Biochemist: The target is the addiction module toxin RelE from Bdellovibrionales, possibly a single domain of it.

Target sequence: MNHVVWNQKVLKELRSFPEEVKDQLGFLIYRLQLGENVGMPQSRSMSSLGMGCHELRVKDKSGIFRVFYYLKIKDKVLIFHAFQKKTEKTSAKDLEQGKKNLKEMLNEKV

Starting antibody Fv: VH: EVQLVESGGGLVQPGGSLRLSCAASGFDFSNYQYHWVRQSPGKGLEWVARIQVMLESIRYADSVKGRFTISADTSKNTAYLQMNSLRAEDTAIYYCSRDSRESYQTLKYWGQGTLVTVSS VL: DIQMTQSPILLSASVGDRVTITCRASQDIGNNLAWYQQRTNGSPRLLIYSASKLASGVPSRFSGSRSGTDFTLTISSLQPEDEADYYCQQDRSSKVTFGAGTKVEIK

A model of the two together, with the target as the first chain:
Amino acid sequence: MNHVVWNQKVLKELRSFPEEVKDQLGFLIYRLQLGENVGMPQSRSMSSLGMGCHELRVKDKSGIFRVFYYLKIKDKVLIFHAFQKKTEKTSAKDLEQGKKNLKEMLNEKV
Amino acid sequence: EVQLVESGGGLVQPGGSLRLSCAASGFDFSNYQYHWVRQSPGKGLEWVARIQVMLESIRYADSVKGRFTISADTSKNTAYLQMNSLRAEDTAIYYCSRDSRESYQTLKYWGQGTLVTVSS
Amino acid sequence: DIQMTQSPILLSASVGDRVTITCRASQDIGNNLAWYQQRTNGSPRLLIYSASKLASGVPSRFSGSRSGTDFTLTISSLQPEDEADYYCQQDRSSKVTFGAGTKVEIK
């Protein structure tokens, strides 16, 4: 069983998502807690963020949503960024914010 | 040891309100879903509402939507069901239940139930 | 919404009998089905999850199976303490639904 780790800023963003999106994300995060590998179309590796980084992929009528997570710590899943996509391509802002958040989480007691 | 204890049931007139509480202990409260399931006297089980505490993801049965509000307070390890505009058909034993984590929305842990009677 | 049709409504059997209760889903739910027992004046108790997996602490005389949208709970040798109501429940949808229940009585 994996323990999910996040901070209040990321959790606040997740809680702001539409209800249908949160329901789908809740199920996917549950699978990650069980130690399941989640693959396409619901998850993919994110080499642009570094080794061990992945994104959860959810959409509904309100838009497209992404959640970055990290798997390289034993028995933990670090959820380090969440956002709604405003364009087809993930913005440089979201990639940079994700990298910053992950660095902060890895430097904390994890 | 997982424990769920419901409280707040009682006798209320039609149109009235009650708040049910489900006090949880013996585990990490925030990592689970909490469900309310009711059972009218001599009848079967009827699902009422669910909250995923961590994401604050909420679902209601159509029969209660707009009248009932499910919530959770992580500082008190307690889930709540605020019941407004109560009707005679809301008369039931209300159970609080928590998911198993072995299957999504499978209800492994149950409280003892609390009786709500809606009558003139 | 996904509807669960449960049968029989009432089943009367003797101790030692093999008892079978069925539940049909209105659409494909995969293995997303659980079975519950509720004794008189008791809270529901999880017996089977994921259609066929035995919950912890449940006697091995209980088993579950699936054929398409048809699900079966079997008690291989009915015991006096198995006198109860039994419910199926789907967990495929975000809105949970239960079957109407089956009362099992000892003759």
């Amino acid at each position: 069983m994996n323990h999910v780790v996040w901070n209040q800023k990321v959790l606040k963003e997740l809680r702001s998502f539409p209800e249908e999106v949160k329901d789908q994300l809740g199920f996917l995060i549950y699978r990650l807690q069980l130690g399941e590998n989640v693959g396409m179309p619901q998850s993919r590796s994110m080499s642009s963020l570094g080794m061990g980084c992945h994104e959860l992929r959810v959409k509904d009528k309100s838009g497209i949503f992404r959640v970055f997570y990290y798997l390289k710590i034993k028995d933990k899943v670090l959820i380090f960024h969440a956002f709604q996509k405003k364009t087809e391509k993930t913005s440089a802002k979201d990639l940079e914010q994700g990298k910053k958040n992950l660095k902060e989480m890895l430097n904390e007691k994890v | 040891e997982v424990q769920l204890v419901e409280s707040g049931g009682g006798l209320v007139q039609p149109g009235g309100s009650l708040r049910l509480s489900c006090a949880a202990s013996g585990f990490d409260f925030s990592n689970y879903q909490y469900h309310w399931v009711r059972q009218s006297p001599g009848k079967g089980l009827e699902w009422v509402a669910r909250i995923q505490v961590m994401l604050e993801s909420i679902r209601y049965a159509d029969s209660v939507k707009g009248r009932f509000t499910i919530s959770a307070d992580t500082s008190k390890n307690t889930a709540y069901l605020q019941m407004n505009s109560l009707r005679a058909e809301d008369t039931a034993i209300y159970y609080c239940s928590r998911d198993s984590r072995e299957s999504y929305q499978t209800l492994k842990y149950w409280g003892q139930g609390t009786l709500v009677t809606v009558s003139s | 919404d996904i509807q669960m049709t449960q049968s029989p409504i009432l089943l009367s059997a003797s101790v030692g009998d093999r008892v079978t209760i069925t539940c049909r889903a209105s659409q494909d739910i995969g293995n997303n089905l659980a079975w519950y027992q509720q004794r008189t004046n008791g809270s529901p108790r999880l017996l089977i999850y994921s259609a066929s997996k035995l919950a912890s602490g449940v006697p091995s005389r209980f088993s579950g199976s699936r054929s398409g949208t048809d699900f079966t709970l079997t008690i291989s040798s009915l015991q006096p303490e198995d006198e109860a109501d039994y419910y199926c429940q789907q967990d495929r949808s975000s809105k949970v639904t239960f079957g109407a229940g089956t009362k099992v009585e000892i003759k």

Structural biologist: All structures and binding changes here are computed predictions, not measurements.

Biochemist: With each chain numbered sequentially, and HC and LC marking the antibody's heavy and light chains, the first round is HC Gln52Ile. What happens?

Structural biologist: It ranks higher and becomes the working design. In CDR-H2, the glutamine only grazes target Lys22 and Gly26, and isoleucine just brushes Gly26. The benefit may be indirect: HC Ser30 now meets target Trp6, and HC Asn31 gains hydrogen bonds with target Val4 and Gln33.

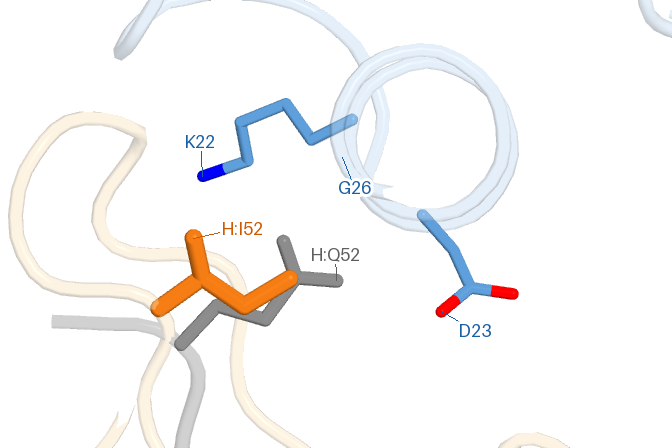
HC Gln52Ile is shown with the old side chain in gray, the new in orange, and target Lys22, Asp23 and Gly26 in blue. In every panel, a dashed line is a polar contact in that particular model; the text counts only contacts that most of the models share.

Biochemist: What about HC Asp28Lys with HC Leu55Lys?

Structural biologist: Computed binding falls sharply, so both are discarded. HC Asp28 in CDR-H1 hydrogen-bonds to target His3, while HC Leu55 in CDR-H2 nestles among target Leu14, Lys22, Leu25 and Ile29. The variant cannot be placed reliably. Burying a charge in that largely hydrophobic patch is plausibly costly, but neither substitution is tested alone.

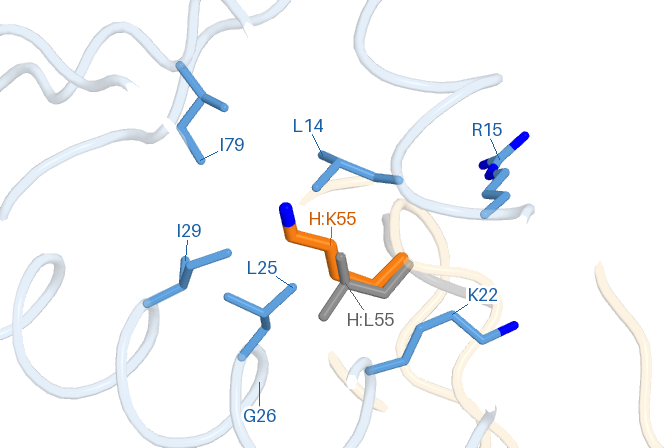
HC Leu55Lys is overlaid on the earlier design's pose, with target Leu14, Arg15, Lys22, Leu25, Gly26, Ile29 and Ile79.

Biochemist: And HC Ser57Gly with HC Ile58Val, in CDR-H2?

Structural biologist: The pair comes out ahead in the prediction and is kept. Glycine gives up serine's hydrogen bond to target Glu19, while valine preserves the backbone bond to that residue. New hydrogen bonds link the HC Leu55 backbone to target Lys22, and LC Ser94 to target Asp23. Smaller residues may let the loop settle better, though either substitution could be responsible.

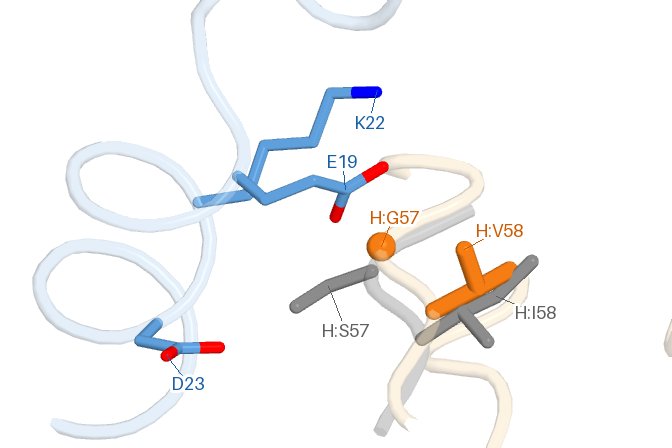
HC Ser57Gly and Ile58Val appear with target Glu19, Lys22 and Asp23.

Biochemist: How does HC Tyr104Ile fare in CDR-H3?

Structural biologist: It ranks far lower, so tyrosine stays. The tyrosine lies against target Gly26, Phe27 and Tyr30, hydrogen-bonds to the Phe27 backbone, and bonds to Tyr30 through its own backbone. Isoleucine still touches both aromatic residues but loses the rest, and CDR-H1 loses hydrogen bonds too. Hydrophobicity alone apparently cannot replace a flat ring with a polar tip.

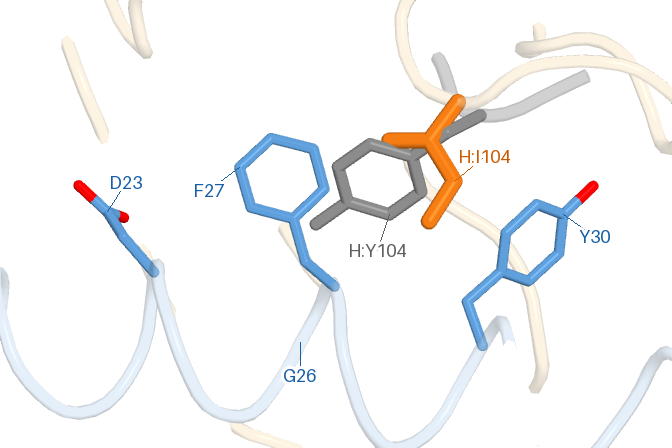
HC Tyr104Ile is drawn with target Asp23, Gly26, Phe27 and Tyr30.

Biochemist: What comes of HC Tyr34Met with HC Met54Phe?

Structural biologist: This variant is more likely to bind, by the model, and becomes the working design. HC position 34, in CDR-H1, has no stable target contact either way. In CDR-H2, phenylalanine retains methionine's contacts with target Trp6, Ile29 and Ile79 and its backbone bond to Arg15, while also reaching Val4 and Leu11. HC Arg101 gains a hydrogen bond to target Gln33. Better filling of the hydrophobic patch is a reasonable explanation, but HC Met34 may contribute.

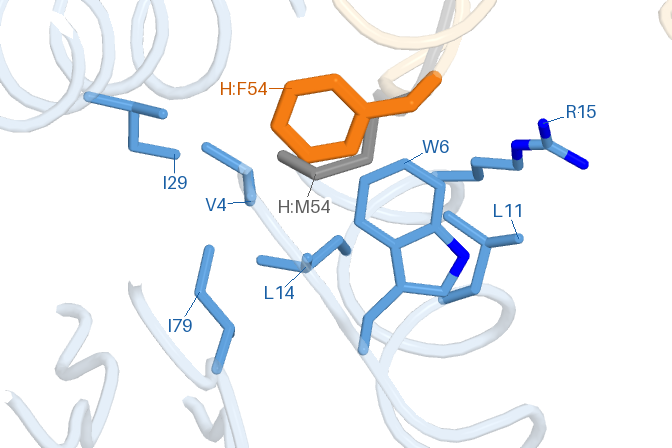
HC Met54Phe is shown among target Val4, Trp6, Leu11, Leu14, Arg15, Ile29 and Ile79.

Biochemist: What does HC Arg101Tyr do in CDR-H3?

Structural biologist: It ranks about level and is not adopted. Arginine touches target Met1 and hydrogen-bonds to Gln33. Tyrosine keeps Met1 but trades Gln33 for a backbone bond to target Tyr30, while HC Ser103 loses its own bond there. These changes may cancel.

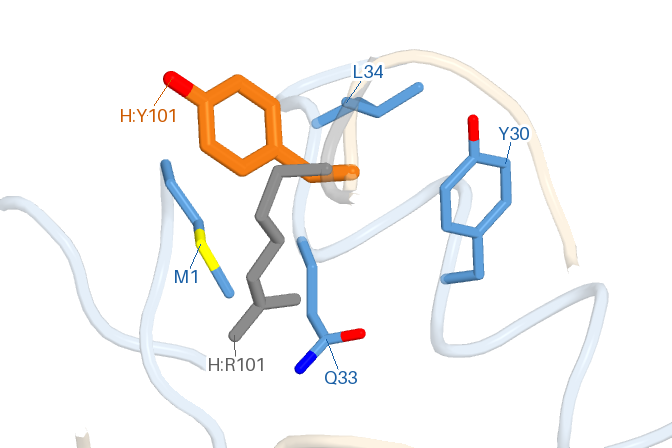
HC Arg101Tyr appears beside target Met1, Tyr30, Gln33 and Leu34.

Biochemist: And HC Val58Thr?

Structural biologist: Computed binding hardly moves, and valine remains. The backbone hydrogen bond to target Glu19 persists, and the similarly shaped threonine replaces valine's packing against that residue with a hydrogen bond, seemingly an even exchange.

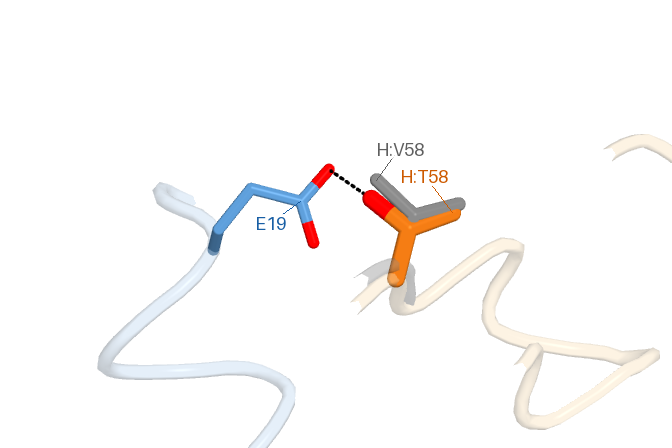
HC Val58Thr is drawn beside target Glu19.

Biochemist: How about HC Phe54Tyr?

Structural biologist: It is roughly equivalent by the score, so phenylalanine stays. Tyrosine holds on to target Trp6, Ile29 and the backbone bond to Arg15, but loses Val4, Leu11 and Ile79. HC Arg101 picks up target Leu34, yet the contacts don't fully explain why the loss costs so little.

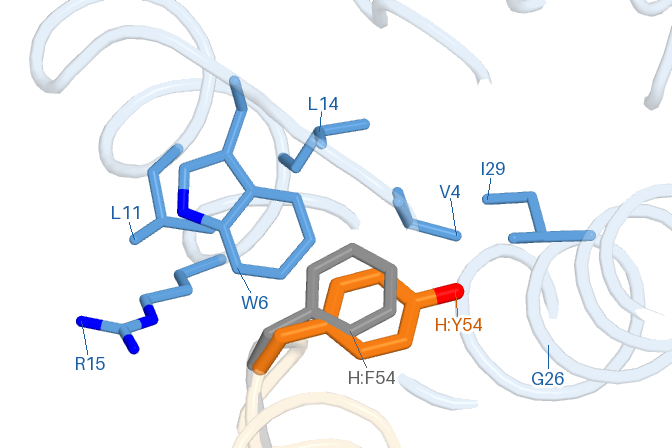
HC Phe54Tyr is shown with target Val4, Trp6, Leu11, Leu14, Arg15, Gly26 and Ile29.

Biochemist: What happens with HC Ser30Ile, in CDR-H1?

Structural biologist: The prediction is about even, leaving the working design unchanged. Serine rests against target Trp6, whereas isoleucine reaches Leu11. HC Phe54 then loses Leu11, and HC Asn31 swaps a hydrogen bond to target Gln33 for one to Trp6. The larger side chain seems mainly to redistribute contacts.

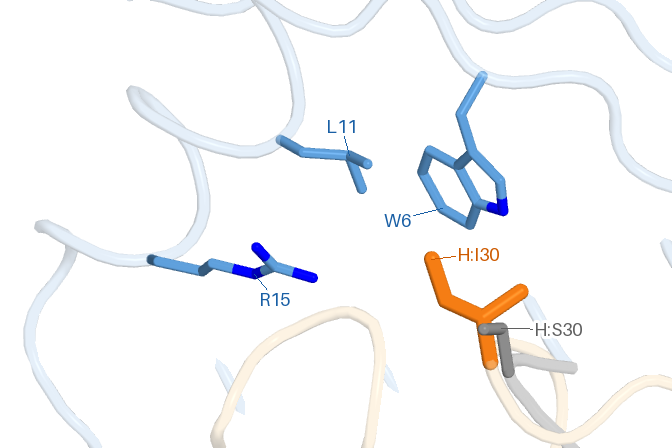
HC Ser30Ile appears with target Trp6, Leu11 and Arg15.

Biochemist: This round combines HC Ser103Asn and LC Ser94Gln. How does it compare?

Structural biologist: It ranks much the same, and neither is kept. In CDR-H3, HC position 103 bonds to target Tyr30 through its backbone, which asparagine also does. In CDR-L3, glutamine touches target Asp23 without serine's hydrogen bond. HC Arg59 also loses its salt bridge to target Glu20, with no evident net penalty.

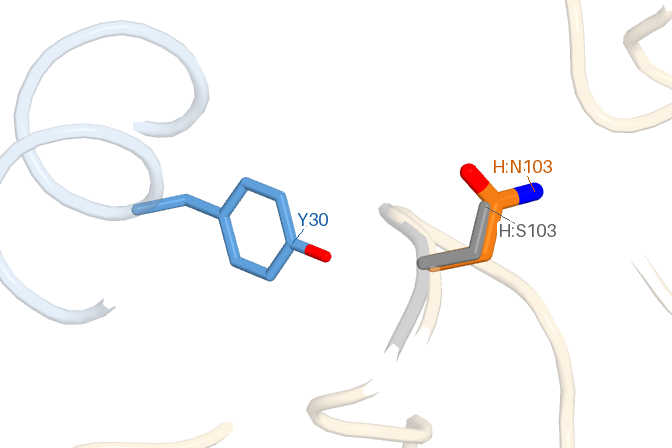
HC Ser103Asn is drawn next to target Tyr30.

Biochemist: And LC Ser94Lys by itself?

Structural biologist: Computed binding holds about steady, so serine remains. Lysine replaces the hydrogen bond to target Asp23 with close contact and a salt bridge. HC Arg50 and Arg59 already pair with that aspartate, so further positive charge may add little.

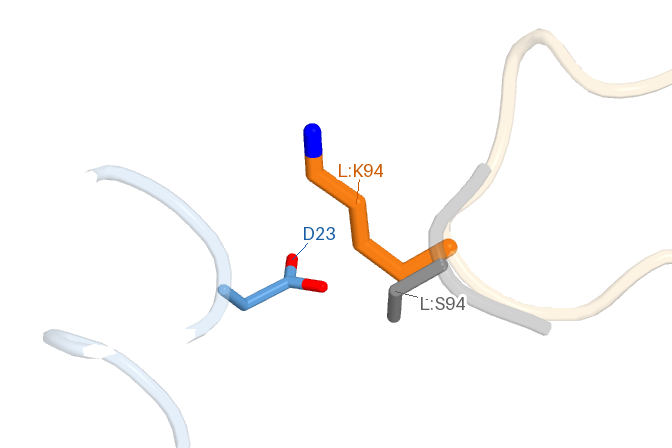
LC Ser94Lys is shown beside target Asp23.

Biochemist: What about HC Arg50Pro, in CDR-H2?

Structural biologist: It is far inferior by the score and is dropped. Arginine forms a salt bridge with target Asp23, and with proline no dependable arrangement of the complex emerges. Proline removes the charge and also constrains the backbone, and either could be to blame.

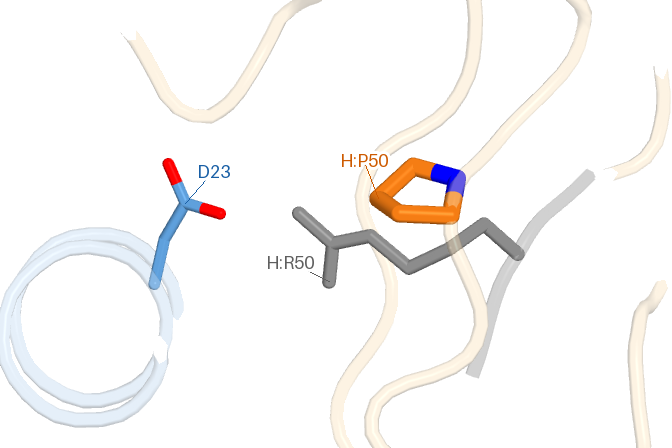
HC Arg50Pro appears with target Asp23.

Biochemist: How does HC Arg101Phe do?

Structural biologist: It is about as likely to bind, by the model, and arginine is retained. Phenylalanine lies against target Met1, Tyr30 and Gln33 but cannot make arginine's hydrogen bond to Gln33, and HC Ser103 again loses its bond to Tyr30. Taken with the tyrosine result, this suggests that several large side chains fit here.

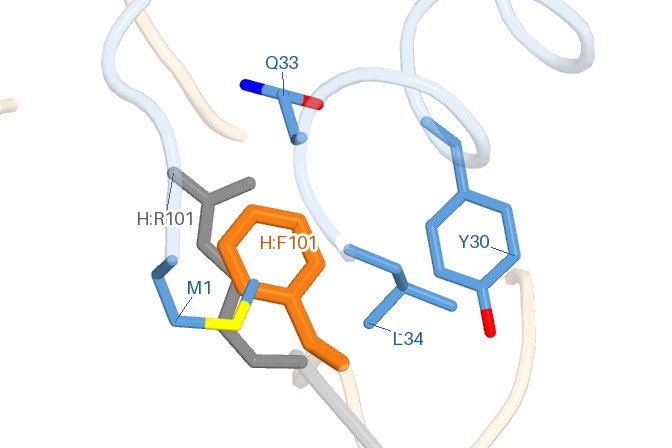
HC Arg101Phe is drawn among target Met1, Tyr30, Gln33 and Leu34.

Biochemist: What follows from HC Val58Leu with HC Tyr104Asn?

Structural biologist: The pair comes out behind in the prediction and is set aside. Leucine reproduces valine's contacts with target Glu19. Asparagine still touches target Phe27 and Tyr30 and keeps the backbone bond to Tyr30, but, like isoleucine earlier, loses Gly26 and the hydrogen bond to Phe27. The missing tyrosine is the likelier cause, although this round doesn't isolate it.

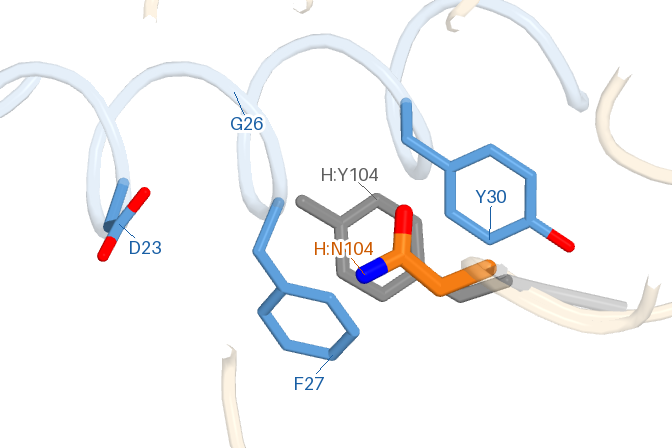
HC Tyr104Asn is shown with target Asp23, Gly26, Phe27 and Tyr30.

Biochemist: And HC Asn31Ser with LC Ser94Val?

Structural biologist: The ranking is essentially unchanged, and neither is carried forward. In CDR-H1, serine keeps the backbone bond to target Gln33 but loses asparagine's side-chain bonds to Gln33 and Val4. LC Val94 touches target Asp23 without a hydrogen bond. HC Arg101 gains contact with target Tyr30, while HC Arg59 and Ser103 lose interactions. The contacts leave it unclear why so much is tolerated.

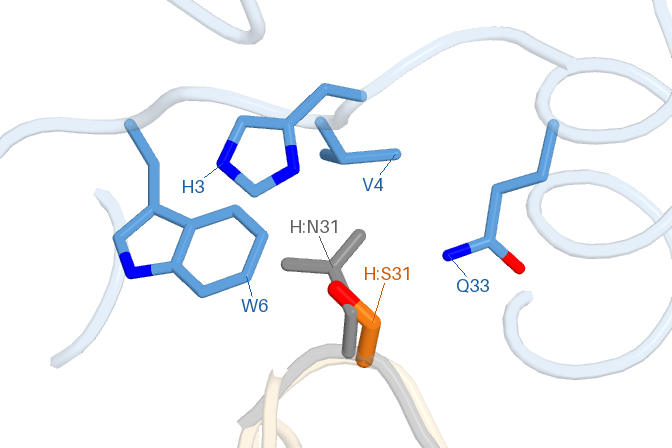
HC Asn31Ser appears beside target His3, Val4, Trp6 and Gln33.

Biochemist: Which design ranks highest overall?

Structural biologist: The working design from round five, with HC Tyr34Met, Gln52Ile, Met54Phe, Ser57Gly and Ile58Val and an unchanged LC. It ranks far above the start, and its interface is predicted with confidence.

Final sequence: VH: EVQLVESGGGLVQPGGSLRLSCAASGFDFSNYQMHWVRQSPGKGLEWVARIIVFLEGVRYADSVKGRFTISADTSKNTAYLQMNSLRAEDTAIYYCSRDSRESYQTLKYWGQGTLVTVSS VL: DIQMTQSPILLSASVGDRVTITCRASQDIGNNLAWYQQRTNGSPRLLIYSASKLASGVPSRFSGSRSGTDFTLTISSLQPEDEADYYCQQDRSSKVTFGAGTKVEIK

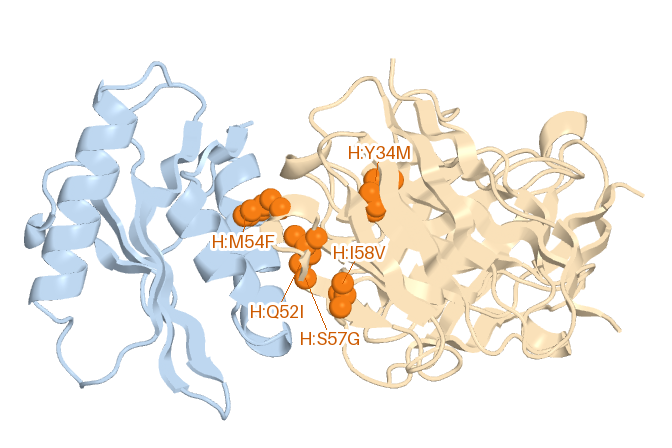
The whole final complex shows the target in pale blue, the binder in pale orange, and side chains that differ from the start as orange spheres.

Biochemist: So what does this target want from a binder?

Structural biologist: The predictions favor a hydrophobic CDR-H2 tip: an aromatic ring at HC 54 against target Trp6 and Ile29, and leucine at HC 55 against target Leu14 and Leu25. Nearby, they favor isoleucine over glutamine at HC 52, and glycine at HC 57 together with valine or threonine at HC 58. Complementary charges flank that patch, with HC Arg50 and Arg59 meeting target Asp23, and HC Glu56 meeting target Arg15, though of these only Arg50 is probed. In CDR-H3, they prefer tyrosine at HC 104, lying across target Gly26, Phe27 and Tyr30.

HC 30, 31, 101 and 103 and LC 94 accept the alternatives tried without predicted gain, even when a salt bridge is added. The changes to avoid, by the model, are proline at HC 50, lysines at HC 28 and 55 together, and smaller, nonaromatic replacements for HC Tyr104.